Editing a nanobody against an S1 motif protein

The target was an S1 motif domain-containing protein from Entomoplasmatales, possibly a single domain of it: MINQIVKAKITDIAPFGAFCAVELDGKTYKGLIHISEIANEFIRDINEFIEPGQEVEVKILSIDEAKNQLKLSIKQVNND

The starting nanobody, numbered sequentially along the chain: QVQLVESGGGSVQAGGSLRLSCAASGQGFLLPAMGWFRQAPGKEREGVAALKTVTRNTYYADSVKGRFTVSLDNAKNTVYLQMNSLKPEDTALYYCAAAERKPRDPLDPSDYDYWGQGTQVTVSA

Modelled complex:
């Protein structure tokens, strides 16, 4: 599952990143996309790029199975 | 003070191809959208193709779907427009543009804040 590209539904925006939900294998995981994983460039306001309710493609960086938590990346989906 | 510099315009026969480039510089922060617009003599400026920079969603005018492709190279801060199967009605001055805020309509010129000088594309029958 690490390095898989999945769809995440954005739930909340914070200054340090975006929280989301990911459905994998019948389980719901809580995900965090840290602002440094949204883009390499400086982002003034995450809300200009993604919003709650939006589905975005993300790459799974790590999994905490005990807590059903994922660390995710948008910028690594496209490898630019 | 964002600067946008277009290149790649020129003259081709109908059915030909051109690739436009737009190099962006001068911004200290990521812009949410970039796009290509065109204006033919006596007509209003119209949206051709646009891209959201983070999610990479693309948007095309119906008249160019299947023929034109917009793409972004983050490493070069450059947006491209690949134009295939060109028609005489594609003749126009092509502008690169960038939005400071998320556009309501990615193909609406009024949602864009920064503009290049334009590069001419001429398609002969």
């Amino acid at each position: 599952m690490i390095n898989q590209i999945v769809k995440a539904k954005i739930t909340d925006i914070a200054p340090f990143g975006a929280f989301c939900a990911v459905e994998l294998d019948g389980k719901t995981y809580k995900g965090l996309i840290h602002i440094s994983e949204i883009a390499n460039e400086f982002i003034r306001d995450i809300n200009e790029f993604i919003e709650p309710g939006q589905e975005v493609e993300v790459k799974i960086l790590s999994i905490d199975e005990a807590k059903n938590q994922l660390k995710l990346s948008i910028k690594q989906v496209n490898n630019d | 003070q964002v600067q946008l510099v277009e290149s790649g315009g020129g003259s081709v026969q109908a059915g030909g191809s051109l690739r436009l480039s737009c190099a962006a510089s001068g911004q200290g922060f990521l812009l949410p959208a970039m796009g290509w617009f065109r204006q033919a003599p006596g007509k209003e400026r119209e949206g051709v193709a646009a891209l959201k920079t983070v999610t990479r969603n693309t948007y095309y005018a119906d008249s160019v779907k299947g023929r034109f492709t917009v793409s972004l190279d983050n490493a070069k801060n450059t947006v491209y427009l690949q134009m295939n199967s060109l028609k005489p009605e594609d003749t126009a001055l092509y502008y690169c543009a960038a939005a400071e805020r998320k556009p309501r309509d990615p193909l609406d010129p009024s949602d864009y804040d920064y503009w290049g000088q334009g590069t001419q594309v001429t398609v002969s029958a």

All structures and outcomes here came from a predictive model rather than measurement, and real binding may differ.

The first variant, L31→R/E100→R, was strongly disfavored by the calculation, and no reliable binding pose emerged. In the parent, CDR1 residue L31 only grazed target F49, while E100 in CDR3 formed a salt bridge with target R44. Reversing that charge would replace attraction with repulsion, a plausible cause, although the two edits were not separated.

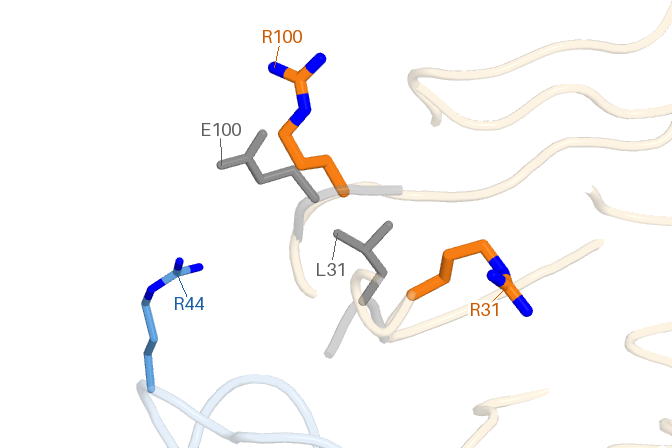
L31→R/E100→R with target R44; close-ups show old side chains in gray, new ones in orange and target residues in blue. The close-ups each come from a single predicted structure, whose polar contacts are dashed; only those that persist from model to model count as bonds in the text.

L30→E/L31→P was predicted to weaken binding greatly, and the pose became uncertain. Binder L30 had rested against target E41, I43 and F49, with a backbone-to-backbone hydrogen bond to target F42. Glutamate would put a negative charge beside target E41, and proline could distort the adjoining backbone. Either might have been responsible.

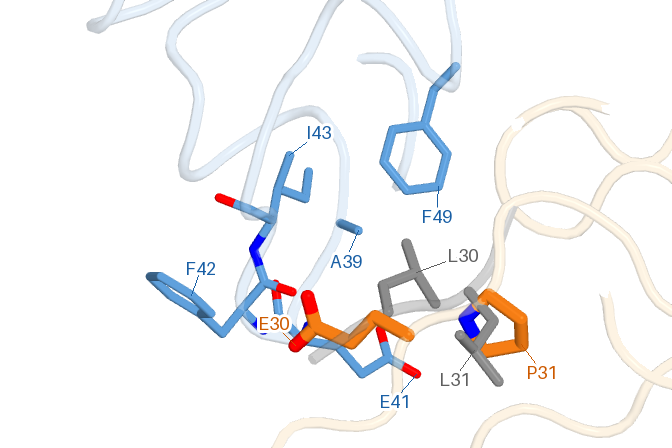
L30→E/L31→P laid onto the parent's pose, with target A39, E41, F42, I43 and F49.

T53→V, in CDR2, made essentially no difference to the calculation. The threonine had only brushed target F49, and the similarly shaped valine made no consistent contact, suggesting that the hydroxyl contributed little. The parent was kept.

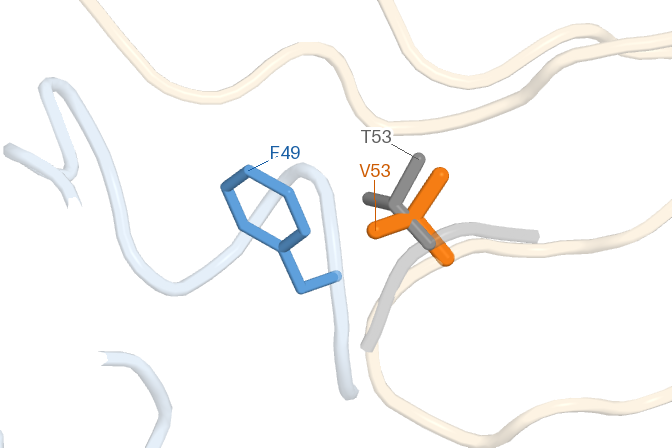
T53→V with target F49.

The calculation heavily disfavored F29→E/P32→Q/T53→M and could not place the variant with confidence. In the parent's CDR1, F29 lay against target F42 and R44, and P32 against target E48 and F49. Trading both rings for flexible polar side chains probably gave up useful packing, but neither edit could be distinguished from the methionine at 53.

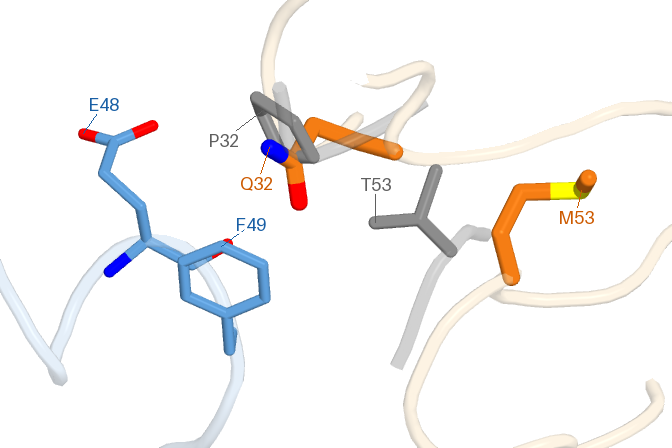
P32→Q and T53→M with target E48 and F49.

L31→I/R56→W was predicted to weaken binding. Isoleucine kept the marginal contact with target F49. In CDR2, R56 had leaned on target N78 and formed a salt bridge with target D80, whereas tryptophan hardly reached N78 and had no charge to offer D80. That loss seemed the likelier explanation, though it was not isolated.

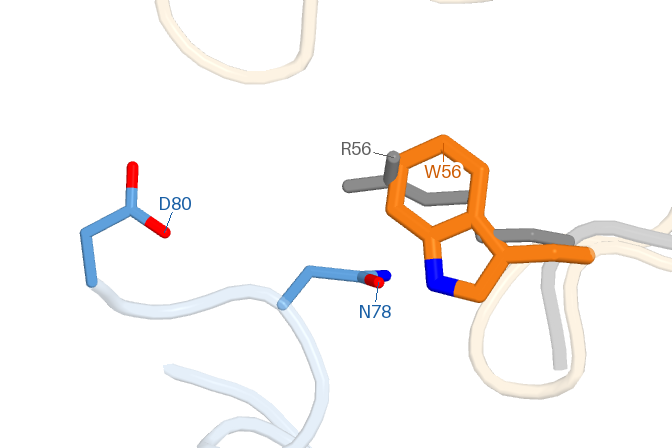
R56→W with target N78 and D80.

With L30→Y/R101→Y, predicted binding fell sharply and no dependable pose remained. The edits removed both the leucine beside target E41, I43 and F49 and a CDR3 arginine that had lain against target E48. Tyrosine at 101 would lack the positive charge suited to that acidic neighbor, but this variant could not apportion the loss.

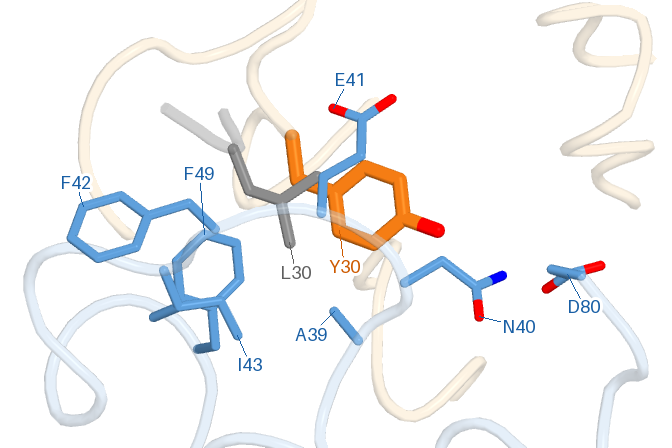
L30→Y with target A39, N40, E41, F42, I43, F49 and D80.

L30→Y alone was also strongly disfavored by the calculation, again without a trustworthy pose. The tyrosine was therefore enough to cause a large loss. A broad, rigid ring may fit poorly where the binder's backbone has to approach target F42 closely enough to hydrogen bond.

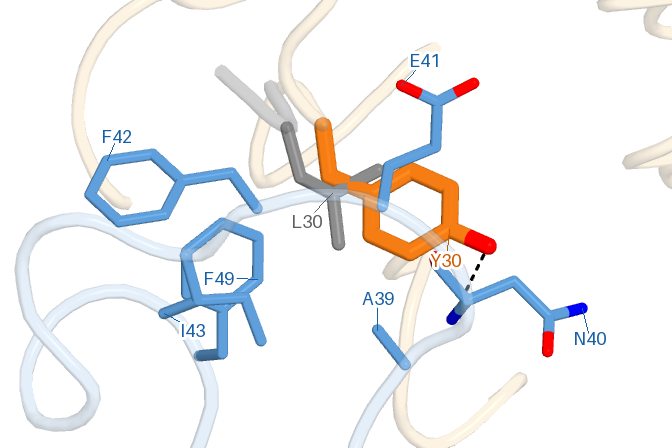
L30→Y with target A39, N40, E41, F42, I43 and F49.

L30→F/V54→I was predicted to weaken binding severely, leaving the pose unresolved. Phenylalanine brought another ring to position 30, this time without a hydroxyl. Isoleucine enlarged CDR2 residue V54, which had nestled against the target's hydrophobic I38, F49 and I74. Crowding was conceivable at either site.

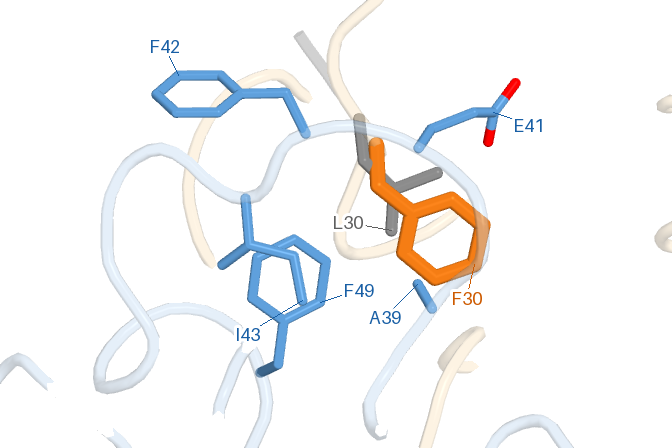
L30→F with target A39, E41, F42, I43 and F49.

L30→Y/P32→Q/V54→Q fared far worse than the parent in the calculation and had no credible pose. All three original side chains had touched target F49, and glutamine at 54 would bring a polar amide into a hydrophobic patch. Since L30→Y was already damaging alone, little could be learned about the glutamines.

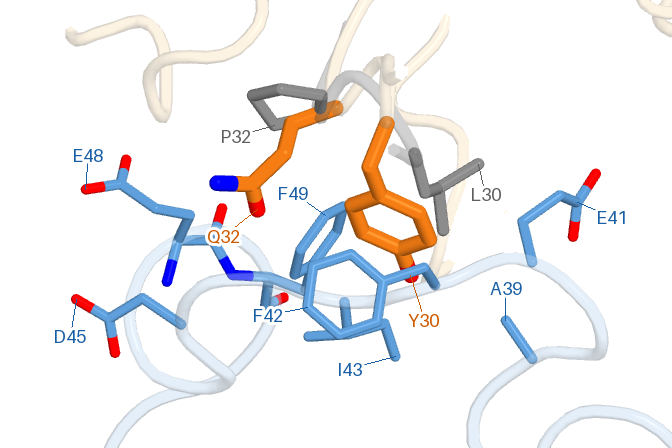
L30→Y and P32→Q laid onto the parent's pose, with target A39, E41, F42, I43, D45, E48 and F49.

G28→F/L31→F was favored by the calculation and became the parent. Like the residues they replaced, F28 only skimmed target F42 and F31 only skimmed target F49, so their own contacts did not explain the gain. Elsewhere, binder framework residue K76 gained salt bridges with target E41 and D80. The edits may have changed how CDR1 sat and thus how the framework approached, but neither could be credited individually.

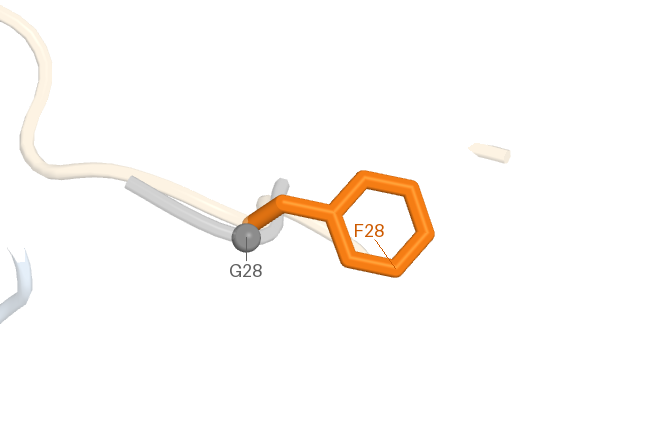
G28→F, with no target residue close enough to be drawn.

P32→T was predicted to weaken binding substantially. Threonine still met target F49 but lost proline's contact with target E48. Nearby, binder F29 came away from target F42 and R44, and binder L30 lost its backbone hydrogen bond to F42. New hydrogen bonds from binder T55 and N57 to target Q54, and contact between T55 and target V56, evidently did not compensate. Proline's rigidity probably helped hold CDR1 in its binding shape.

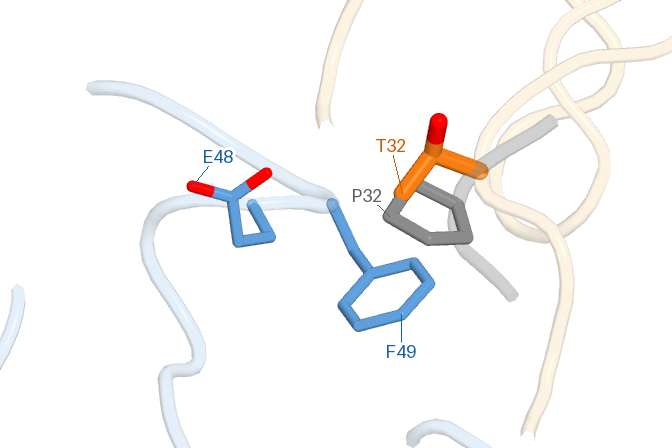
P32→T with target E48 and F49.

The calculation favored L30→K/E100→D/P106→L, and it replaced the parent. K30 preserved the backbone hydrogen bond to target F42 and the contacts with target E41 and F49, while adding contact with target A39 and a salt bridge to E41. Lysine's slender chain can pack much as leucine does while delivering a positive charge, which plausibly suited this site. The shorter D100 kept its backbone hydrogen bond to target R44 but lost the salt bridge in this model. Position 106 in CDR3 had no stable contact before or after. Binder N74 gained a hydrogen bond to target E41, while binder K76 lost its salt bridges. K30 offered the clearest rationale, but the gain belonged to the edits together.

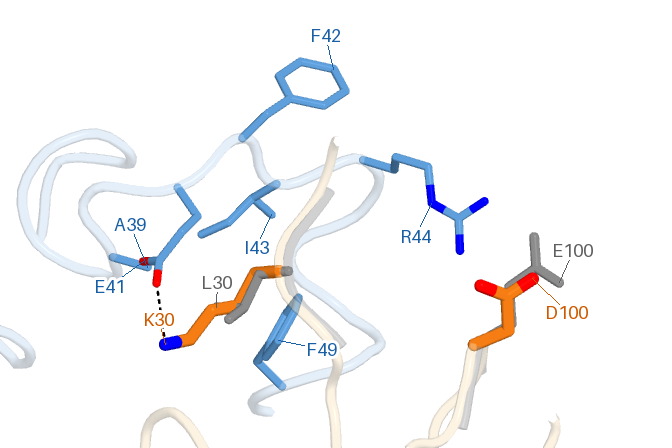
L30→K and E100→D with target A39, E41, F42, I43, R44 and F49.

D113→S was predicted to strengthen binding and was carried forward into the parent. Neither side chain at this CDR3 position touched the target consistently, so contacts gave no explanation. Removing a negative charge might have helped near an acidic target surface, or the loop might have settled differently.

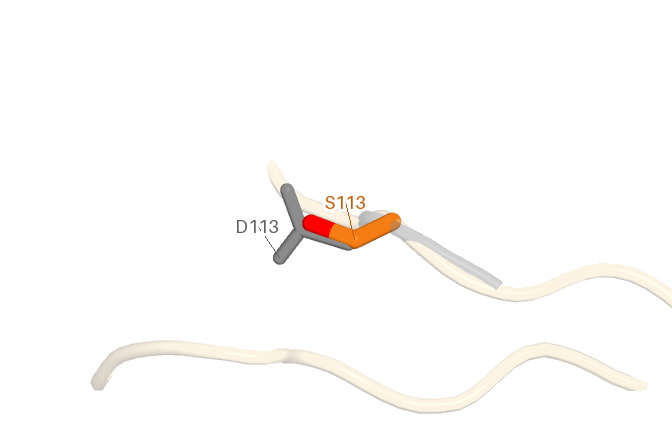
D113→S, with no target residue close enough to be drawn.

V54→I on its own was strongly disfavored by the calculation. Isoleucine touched the same target residues as valine, I38, F49 and I74, so no lost partner accounted for the drop. The result suggested a snug site where even one extra carbon was hard to accommodate.

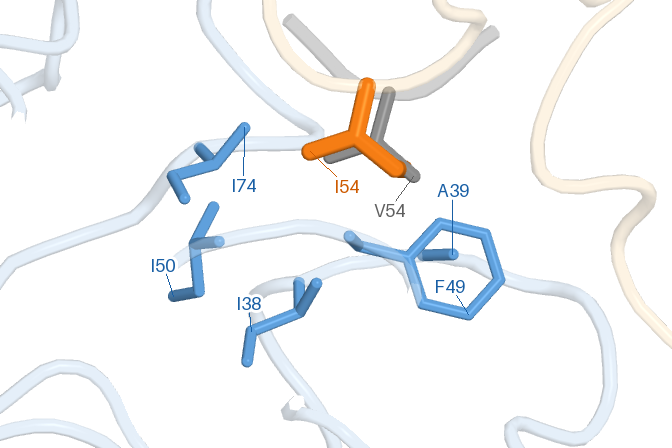
V54→I with target I38, A39, F49, I50 and I74.

For F31→P, the prediction was much weaker binding. Contact with target F49 stayed marginal, while binder N74 exchanged its hydrogen bond to target E41 for a backbone one to target D80. These small changes hardly explained so large a loss. Proline may have strained the backbone between binder K30 and P32, which would also fit the earlier result for L30→E/L31→P.

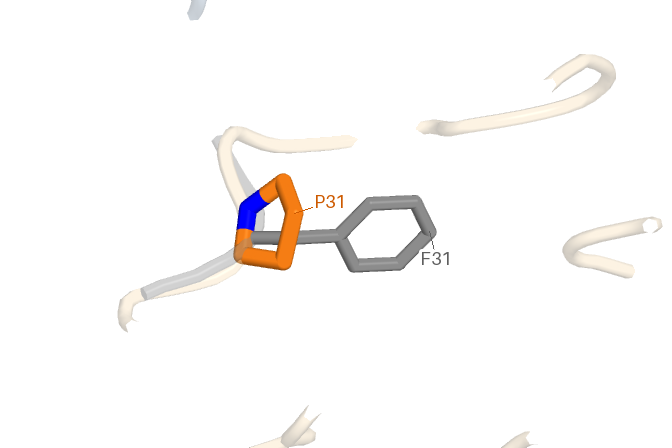
F31→P, with no target residue close enough to be drawn.

F28→V/K30→R was disfavored by a wide margin in the calculation. V28 remained at the fringe of target F42. R30 kept the backbone hydrogen bond to F42 and the salt bridge to target E41, and added another to target D80, but lost contact with target A39. Binder T55 and R101 also gained contacts with target V56 and R44, respectively. Arginine's broader tip may have fitted less well, or F28 may have supported the loop; the variant did not distinguish these possibilities.

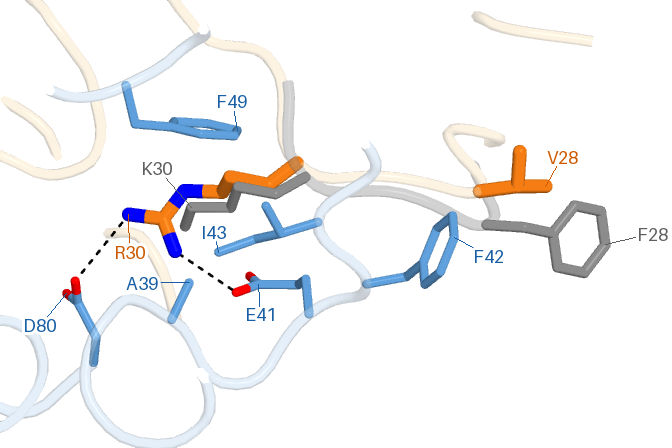
F28→V/K30→R with target A39, E41, F42, I43, F49 and D80.

The best design overall carried G28→F/L30→K/L31→F/E100→D/P106→L/D113→S. It was strongly favored over the start by the calculation, with a confidently predicted interface in which D100 did form a salt bridge with target R44.

Its sequence: QVQLVESGGGSVQAGGSLRLSCAASGQFFKFPAMGWFRQAPGKEREGVAALKTVTRNTYYADSVKGRFTVSLDNAKNTVYLQMNSLKPEDTALYYCAAADRKPRDLLDPSDYSYWGQGTQVTVSA

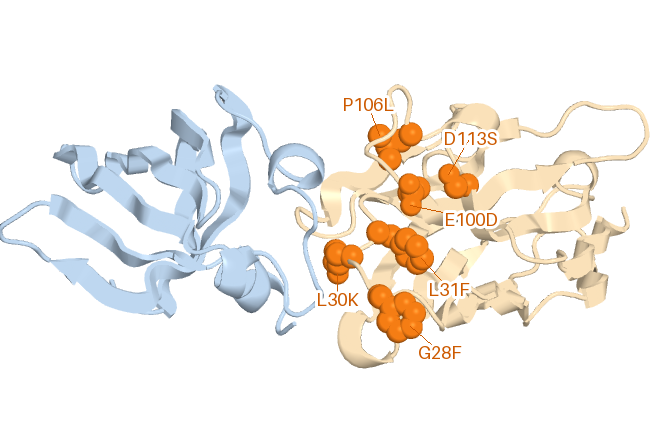
The whole final complex, with the target in pale blue, the binder in pale orange and side chains that differ from the start as orange spheres.

Taken together, the predictions favored a close fit around target F49, surrounded by complementary charges. Binder position 54 needed a small hydrophobic side chain, valine, against target I38, F49 and I74. Position 32 favored proline against target F49. Position 30 suited a non-aromatic chain that let the backbone hydrogen bond to target F42, and the best design used lysine there to reach target E41 as well.

Around this core, the best design kept binder F29 against target R44, an acidic residue at 100 paired with R44, and R56 paired with target D80. Binder R101 and K102 lay against target E48, with K102 also hydrogen bonding to the backbone of target N47 and forming a salt bridge to target E51. Framework N74 hydrogen bonded to target E41. These roles rested on modelled contacts and combined edits rather than single substitutions. Phenylalanines at binder 28 and 31, as a pair, and serine at 113 were favored despite little or no direct contact.

The clearest edits to avoid were tyrosine at binder 30, proline at 31, threonine at 32 and isoleucine at 54. With less certainty, the predictions also argued against phenylalanine, glutamate or arginine at 30, losing the positive charge at 56, and placing one at 100. Added contacts were not enough to strengthen predicted binding when the fit of the core was disturbed.